# A nanobody against an Aquimarina DUF3887 protein, substitution by substitution

Let's begin with a phenylalanine. It sits on a strand of our target, the DUF3887 domain-containing protein from Aquimarina, offering both an aromatic ring to lean on and a backbone to pair with. Every structure and binding effect we discuss is computed, not measured.

Here is the target: MKHTLILLFSTVLSMTITAQEADAYKKVTTSFTEHFNQQDAAAIFELYTPETQNDITKEGVAAFVKGCYSQFGKLTQTEFQNTSGKVHTYTATFEKASLSMELLLDDQDKIISIQFDQL

And here is our starting nanobody: QVQLVESGGGLVQAGGSLRLSCAASGFTLSIFAMGWYRQAPGKEREFVAAINLYSGSTYYADSVKGRFTISRDNAKNTVYLQMNSLKPEDTAVYYCAVGRGLSITREENYRYWGQGTQVTVSS

Predicted complex (target, then binder):
Amino acid sequence: MKHTLILLFSTVLSMTITAQEADAYKKVTTSFTEHFNQQDAAAIFELYTPETQNDITKEGVAAFVKGCYSQFGKLTQTEFQNTSGKVHTYTATFEKASLSMELLLDDQDKIISIQFDQL
Amino acid sequence: QVQLVESGGGLVQAGGSLRLSCAASGFTLSIFAMGWYRQAPGKEREFVAAINLYSGSTYYADSVKGRFTISRDNAKNTVYLQMNSLKPEDTAVYYCAVGRGLSITREENYRYWGQGTQVTVSS
Repeated sequence: MKHTLILLFSTVLSMTITAQEADAYKKVTTSFTEHFNQQDAAAIFELYTPETQNDITKEGVAAFVKGCYSQFGKLTQTEFQNTSGKVHTYTATFEKASLSMELLLDDQDKIISIQFDQL
Repeated sequence: QVQLVESGGGLVQAGGSLRLSCAASGFTLSIFAMGWYRQAPGKEREFVAAINLYSGSTYYADSVKGRFTISRDNAKNTVYLQMNSLKPEDTAVYYCAVGRGLSITREENYRYWGQGTQVTVSS
């Protein structure tokens, strides 16, 4: 009887041990936060890979940053939640809302993708 | 919860026009781009047009530039695709989608999709 409960707890713990925040991702989220709060869209644009830069443009980044800052205020915290492959998921807390944030970097620690969603 | 509903599809002769609408509910339009994708039979789904919901900036696939116009009405939570000078090659199911970040042309960045509306352009 007692051995069955131990096995169930072991299975749950095994699933949680695999998630760790990579140092490069922590550095990028810190830089993103600083630049976002300064509304420095040019600095944020430079965090992306060249391929993604062609897709999103400087004008697109500026519009996104202005829009998010106007609607939600400063980004006050990014809390690491988990990983799936190289994708890191965070809770991004703004002054007026919290969103999920998924981040993917390339091997040079440039942003391939950063995506926000409703929690 | 977020829902996207397309309307305005139908059958039209080449050279004609249609206006598609995408009504969003359970979602503010203020933090995302909205886009239109299309899928013809036997082909991969492809980007058509997108609009940034804050700036109003618009983006188009080369195949539709000058013929299609994307616009928004934030008061109605609706995005439109005006399709002029339609060609048989424009025949497809048209999907409305919401981009979850700054990348607006990569399909895998869209999390919310409508059910699609059929556009058929006869020659």

That target residue is Phe116. Near it lie the acidic Glu102 and Asp117, while the target's helices supply Asp55, Gln71 and the hydrophobic Val61, Phe64 and Phe72. The binder meets this site with all three CDR loops. Each mutant is built from and compared with the best design so far, which we'll call the working design.

## I104M/Y112F

Both substitutions fall in CDR3, where Ile104 grazes the target's Asp55 and Tyr112 rests against its Asp117 and hydrogen-bonds to it. The predicted verdict is a loss.

The mutant cannot be placed reliably, so we have no new contacts to read. Phenylalanine lacks tyrosine's hydroxyl, which makes the bond to Asp117 a suspect, though the methionine may contribute.

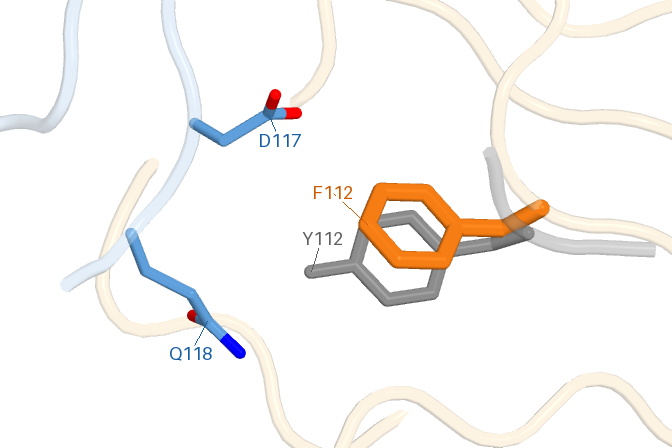
Y112F beside target Asp117 and Gln118, with the old side chain gray, the new one orange and target residues blue. In every panel, a dashed line is a polar contact in that particular model; only those that persist from model to model count as bonds in the text.

## L102D

Leu102 of CDR3 nestles among the target's Tyr48, Ile56, Val61 and Phe64. With L102D, the binder is expected to bind less tightly.

No dependable structure emerges, but think about the chemistry. Burying aspartate in a hydrophobic pocket strips water from a charge and probably gives little back.

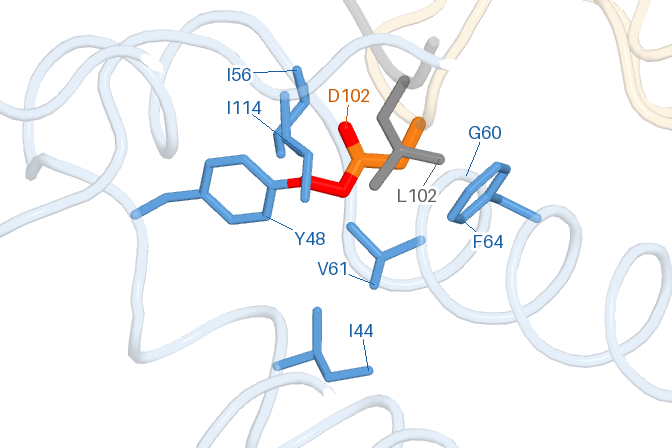
L102D among target residues including Tyr48, Ile56, Val61 and Phe64.

## S30R

Over in CDR1, Ser30 hydrogen-bonds to the target's Gln71. Modelled in complex with the target, the S30R mutant seems about as good a binder.

Arginine lies against Gln71 instead, while the backbone of binder Thr28 bonds to target Gln118 and binder Leu29 meets target Phe72. These additions may simply offset the lost bond. We keep serine.

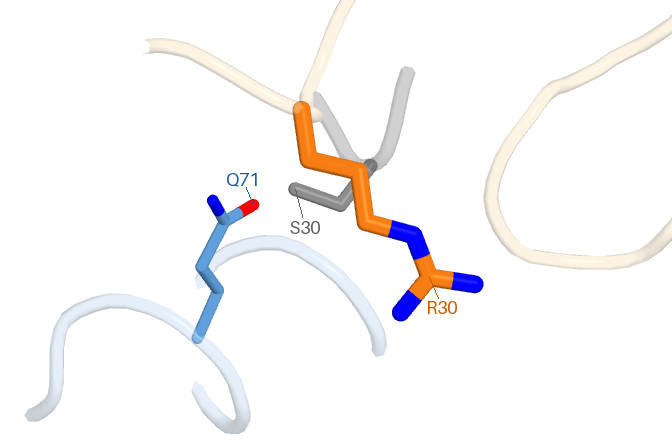
S30R next to target Gln71.

## F32Q/T105V/Y112I

The binder's Phe32, in CDR1, leans on target Phe116. In CDR3, Thr105 and Tyr112 hydrogen-bond to target Asp55 and Asp117, respectively. The computed verdict on this trio is a loss.

Its position on the target is uncertain. Glutamine makes a hydrophobic contact polar, while valine and isoleucine remove hydroxyls that faced acids. Any of these could be responsible.

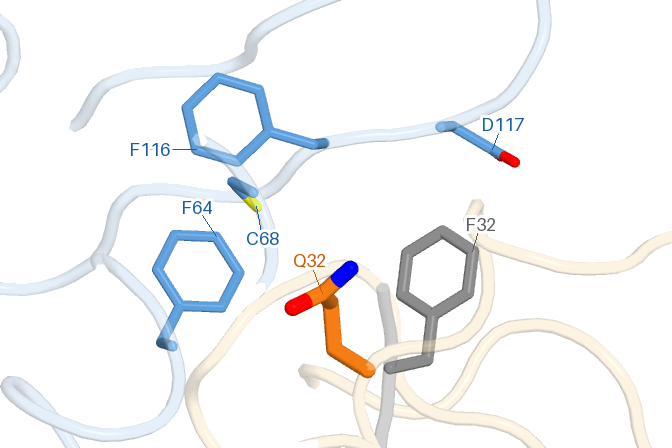
F32Q laid onto the earlier design's pose, with target Phe64, Cys68, Phe116 and Asp117.

## R111D

Arg111 of CDR3 forms a salt bridge with the target's Glu102. With R111D, we expect weaker binding.

There is no trustworthy pose to inspect. The likely explanation is that reversing the charge both breaks the bridge and brings repulsion from target Glu102 and Asp117.

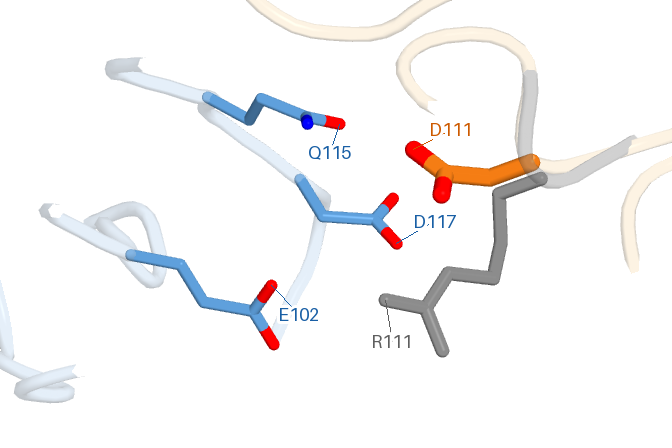
R111D laid onto the earlier design's pose, near target Glu102, Gln115 and Asp117.

## T28L/S30N/Y112F

In CDR1, Thr28 brushes target Gln71 and Ser30 hydrogen-bonds to it, while CDR3's Tyr112 bonds to target Asp117. In the model, this mutant appears to be a weaker binder.

Again its placement is unresolved. Notice that both mutants containing Y112F fall behind. That hints that the hydroxyl matters, but neither tests it alone.

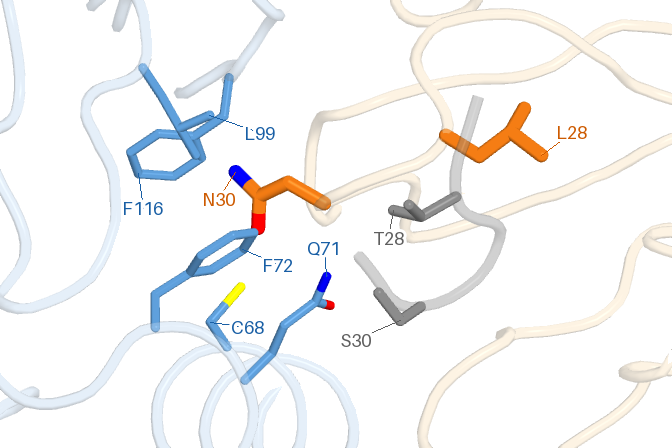
S30N and T28L laid onto the earlier design's pose, near target Gln71, Phe72 and Leu99.

## I104P/T105R/R106K

This CDR3 stretch faces the target's Asp55: Thr105 hydrogen-bonds to it, and Ile104 and Arg106 only skim it. The prediction comes out roughly neutral.

Arg105 makes a salt bridge to Asp55, and its neighbors stay marginal. Binder Thr28 and Leu29 also pick up target Gln118 and Phe72, respectively. One polar partner for Asp55 may be about as useful as another, and the working design is unchanged.

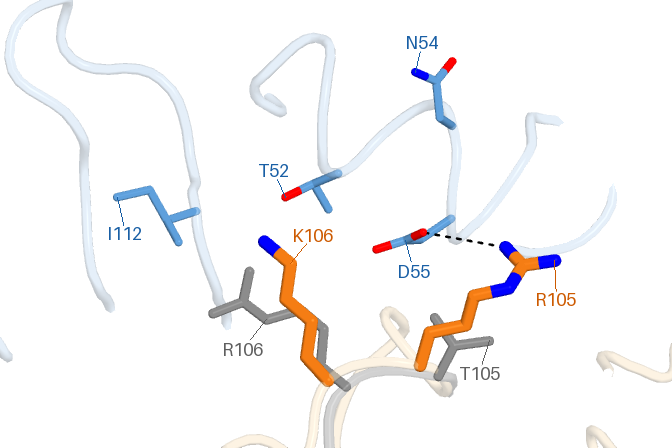
R106K and T105R with target Thr52, Asn54, Asp55 and Ile112.

## R111K

We return to the binder's Arg111 and its bridge to target Glu102. With R111K, the binder is expected to hold about as tightly.

Lysine bridges to target Asp117 instead. Set beside the aspartate result, this suggests that positive charge matters more than which acid receives it. Arginine stays.

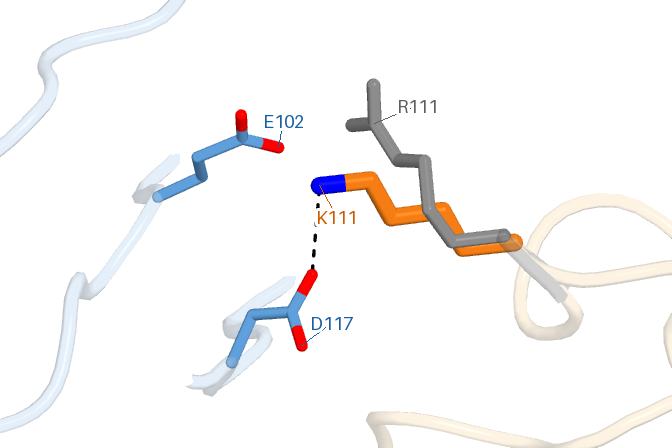
R111K with target Glu102 and Asp117.

## N52V

Asn52, in CDR2, makes only glancing contact with the target's Ala63. Modelled on the target, N52V looks like a stronger binder.

Valine has no consistent contact with the target, so the contacts don't explain the gain. This mutant becomes the working design.

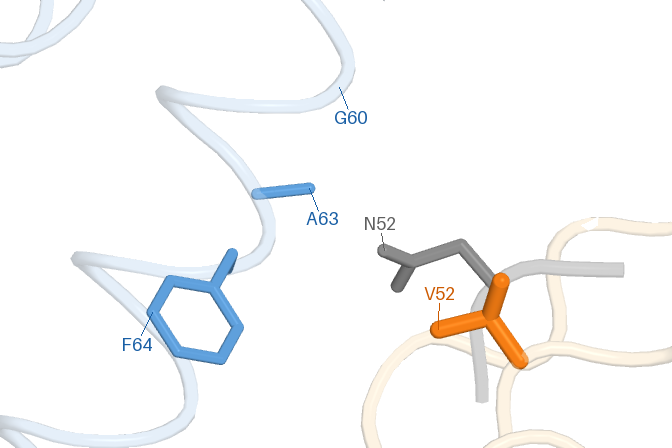
N52V near target Gly60, Ala63 and Phe64.

## R100G

Arg100 of CDR3 bridges to target Glu102, hydrogen-bonds to Gln115 and lies along Gln115 and Asp117. Its backbone pairs with that of target Phe116. The predicted verdict for R100G is a gain.

Glycine keeps only the backbone pairing, and binder Asn109 now reaches target Gln115 through a backbone hydrogen bond. Why might losing such a busy side chain help? Perhaps glycine relieves crowding or lets the loop settle against the strand with less strain. We carry it forward.

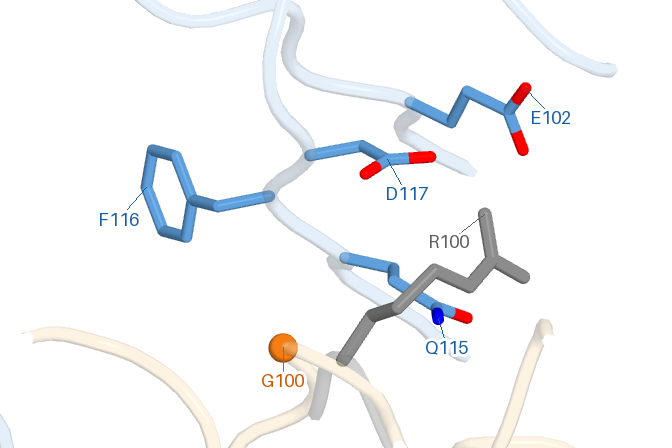
R100G beside target Glu102, Gln115, Phe116 and Asp117.

## A33L/V52N

Neither Ala33 in CDR1 nor Val52 in CDR2 consistently touches the target, and V52N restores the original residue. With the pair, the binder is expected to bind more tightly.

Leu33 makes no lasting target contact either, and Asn52 again grazes target Ala63. Elsewhere, binder Ile104 gains backbone hydrogen bonding to target Asp55, and binder Tyr54 meets target Lys66. The binder gives up Phe32's packing on target Asp117, Arg106's bridge to Asp55 and Asn109's backbone bond to Gln115.

Leucine might reshape the loops from within. Since valine was earlier preferred at 52, it is tempting to credit A33L, but it isn't tested alone. Both substitutions enter the working design.

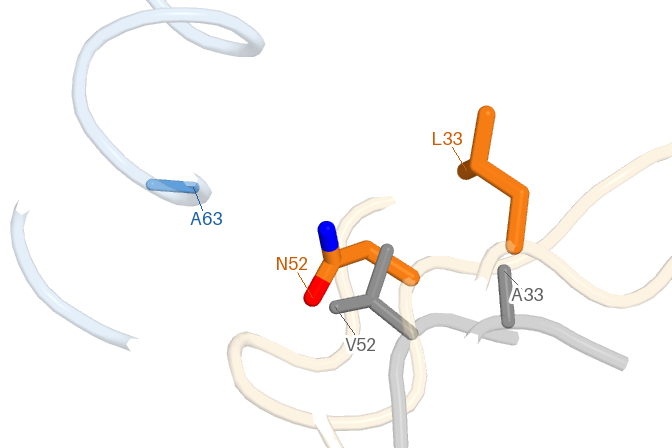
V52N and A33L with target Ala63.

## G26P/L102F

Gly26 of CDR1 makes a backbone hydrogen bond to target Gln118, and CDR3's Leu102 sits against target Tyr48, Val61 and Phe64. The modelled mutant is seemingly a weaker binder.

Proline loses the bond and scarcely reaches Gln118. Phe102 keeps leucine's partners and adds the target's own Phe32. The ring may crowd the pocket, or proline may constrain CDR1; we can't separate the two, and neither is kept.

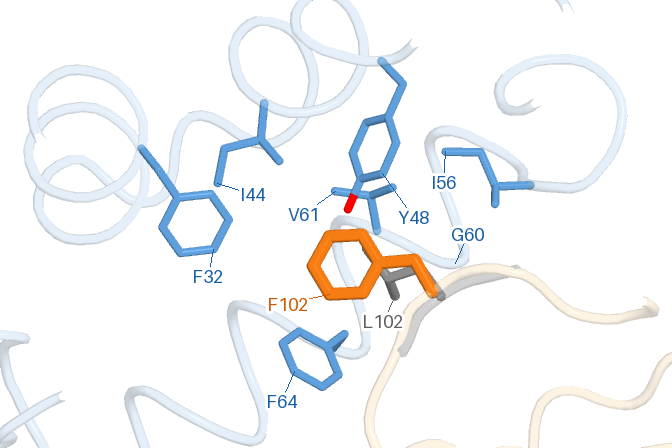
L102F among target residues including Phe32, Tyr48, Val61 and Phe64.

## G100R/I104P

In CDR3, Gly100 pairs backbone to backbone with target Phe116. Ile104 does the same with target Asp55 and also presses against it. Here the computed verdict is a large loss.

No reliable pose results. Recall that arginine and proline coexisted at these positions in a neutral mutant, before Ile104 had acquired its backbone bonds. Proline has no amide hydrogen to donate, so it may now cost more, while arginine undoes an earlier gain.

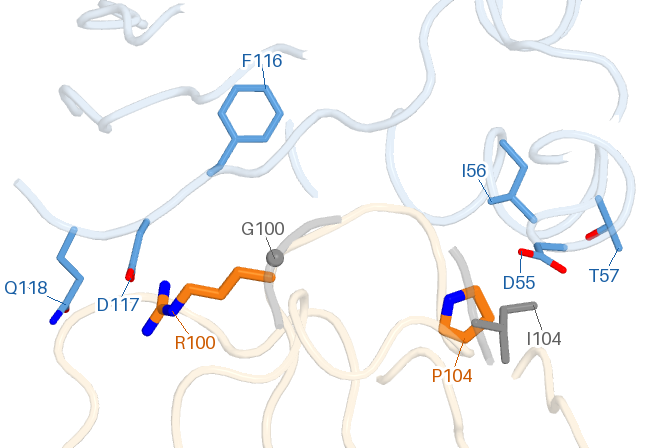
G100R and I104P with target residues including Asp55, Ile56, Phe116 and Asp117.

## S30I/F32I/T105S

In CDR1, Ser30 bonds to target Gln71, while Phe32 by now only brushes target Phe116 and Asp117. CDR3's Thr105 touches and hydrogen-bonds to target Asp55. With these substitutions, tighter binding is expected.

Ile30 settles onto target Leu99, Phe116 and Asp117, Ile32 meets target Phe64, and Ser105 preserves the hydrogen bonding to Asp55. Binder Thr28 and Leu29 add backbone bonds to target Gln118 and Gln71, respectively. Binder Tyr54 trades target Lys66 for Phe64, and binder Ile31 leaves target Cys68.

CDR1 seems to have found a better fit to the hydrophobic surface, though no single substitution can claim the credit. All three are kept.

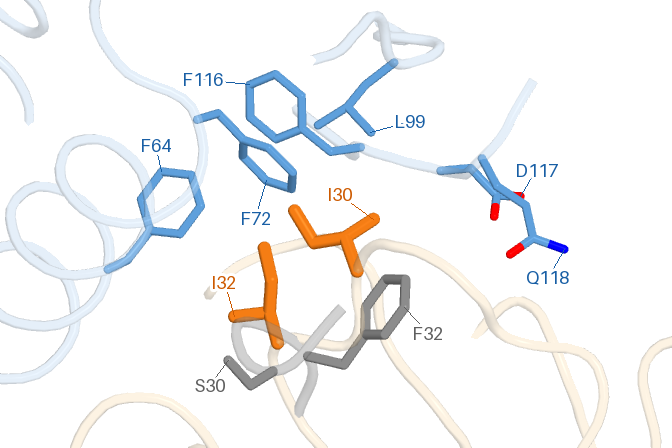
S30I and F32I, with the old binder laid onto the new pose, near target Phe64, Leu99, Phe116 and Asp117.

## I30S/R106K

CDR1's Ile30 covers target Leu99, Phe116 and Asp117, and CDR3's Arg106 makes a backbone hydrogen bond to target Asp55. Modelled in the complex, this mutant appears to be a far weaker binder.

Lys106 retains that bond. Ser30 gives up the packing and bonds to the backbone of target Gln118, while binder Leu29 and Tyr54 lose their bonds to target Gln71. Since R106K also appeared in a neutral mutant, I30S is the likelier cause. Serine served earlier designs, but the rearranged CDR1 may depend on a hydrophobic anchor.

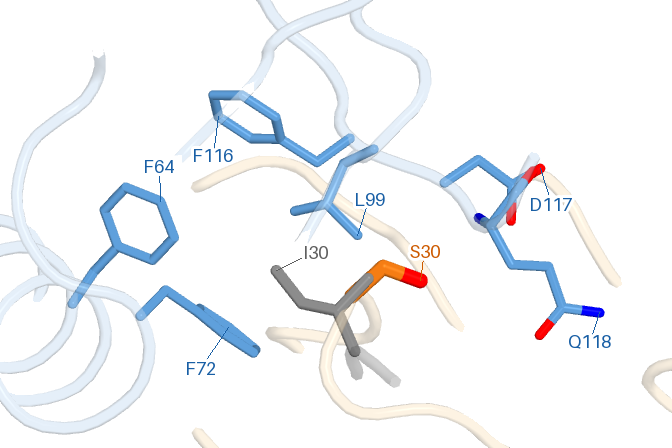
I30S with target residues including Leu99, Phe116, Asp117 and Gln118.

## S30I/F32I/A33L/R100G/T105S: what this target wants

Our best design carries these five substitutions and is predicted to bind far better than the starting nanobody, with a confidently modelled interface.

Here is its sequence: QVQLVESGGGLVQAGGSLRLSCAASGFTLIIILMGWYRQAPGKEREFVAAINLYSGSTYYADSVKGRFTISRDNAKNTVYLQMNSLKPEDTAVYYCAVGGGLSISREENYRYWGQGTQVTVSS

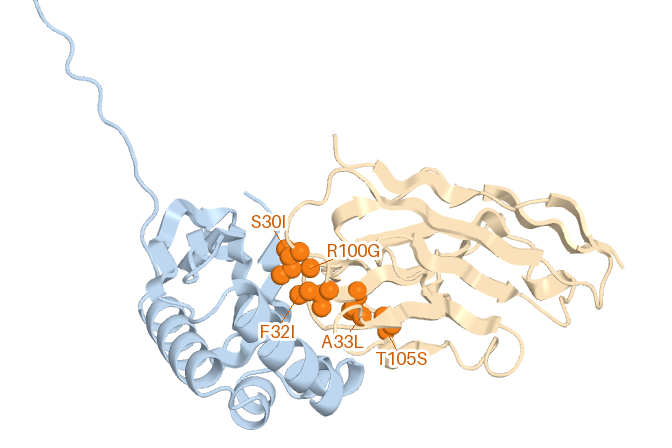
The whole final complex, with the target pale blue, the binder pale orange and side chains that differ from the start as orange spheres.

So what should you take away? The predictions favor aliphatic side chains on the target's hydrophobic surface: binder Leu102 against Val61 and Phe64, binder Ile32 against Phe64, and binder Leu29 and Ile30 across Phe72, Leu99 and Phe116. CDR2 adds Tyr54 along the target's helix and Tyr59 at its Thr57.

They also favor backbone pairing, from binder Gly100 to target Phe116 and from binder Ile104 to target Asp55. Around the target's acids, they favor hydrogen-bond donors and positive charge: the binder's Ser103 and Ser105 for Asp55, its Tyr112 for Asp117, and arginine or lysine at 111 for Glu102 or Asp117.

They argue against aspartate at binder positions 102 and 111, and against arginine at 100 despite its contacts. With less certainty, because these substitutions came in company, they discourage removing the hydroxyl at 112, enlarging Leu102, returning Ile30 to serine, and placing proline at 26 or 104 where the backbone is bonding to the target.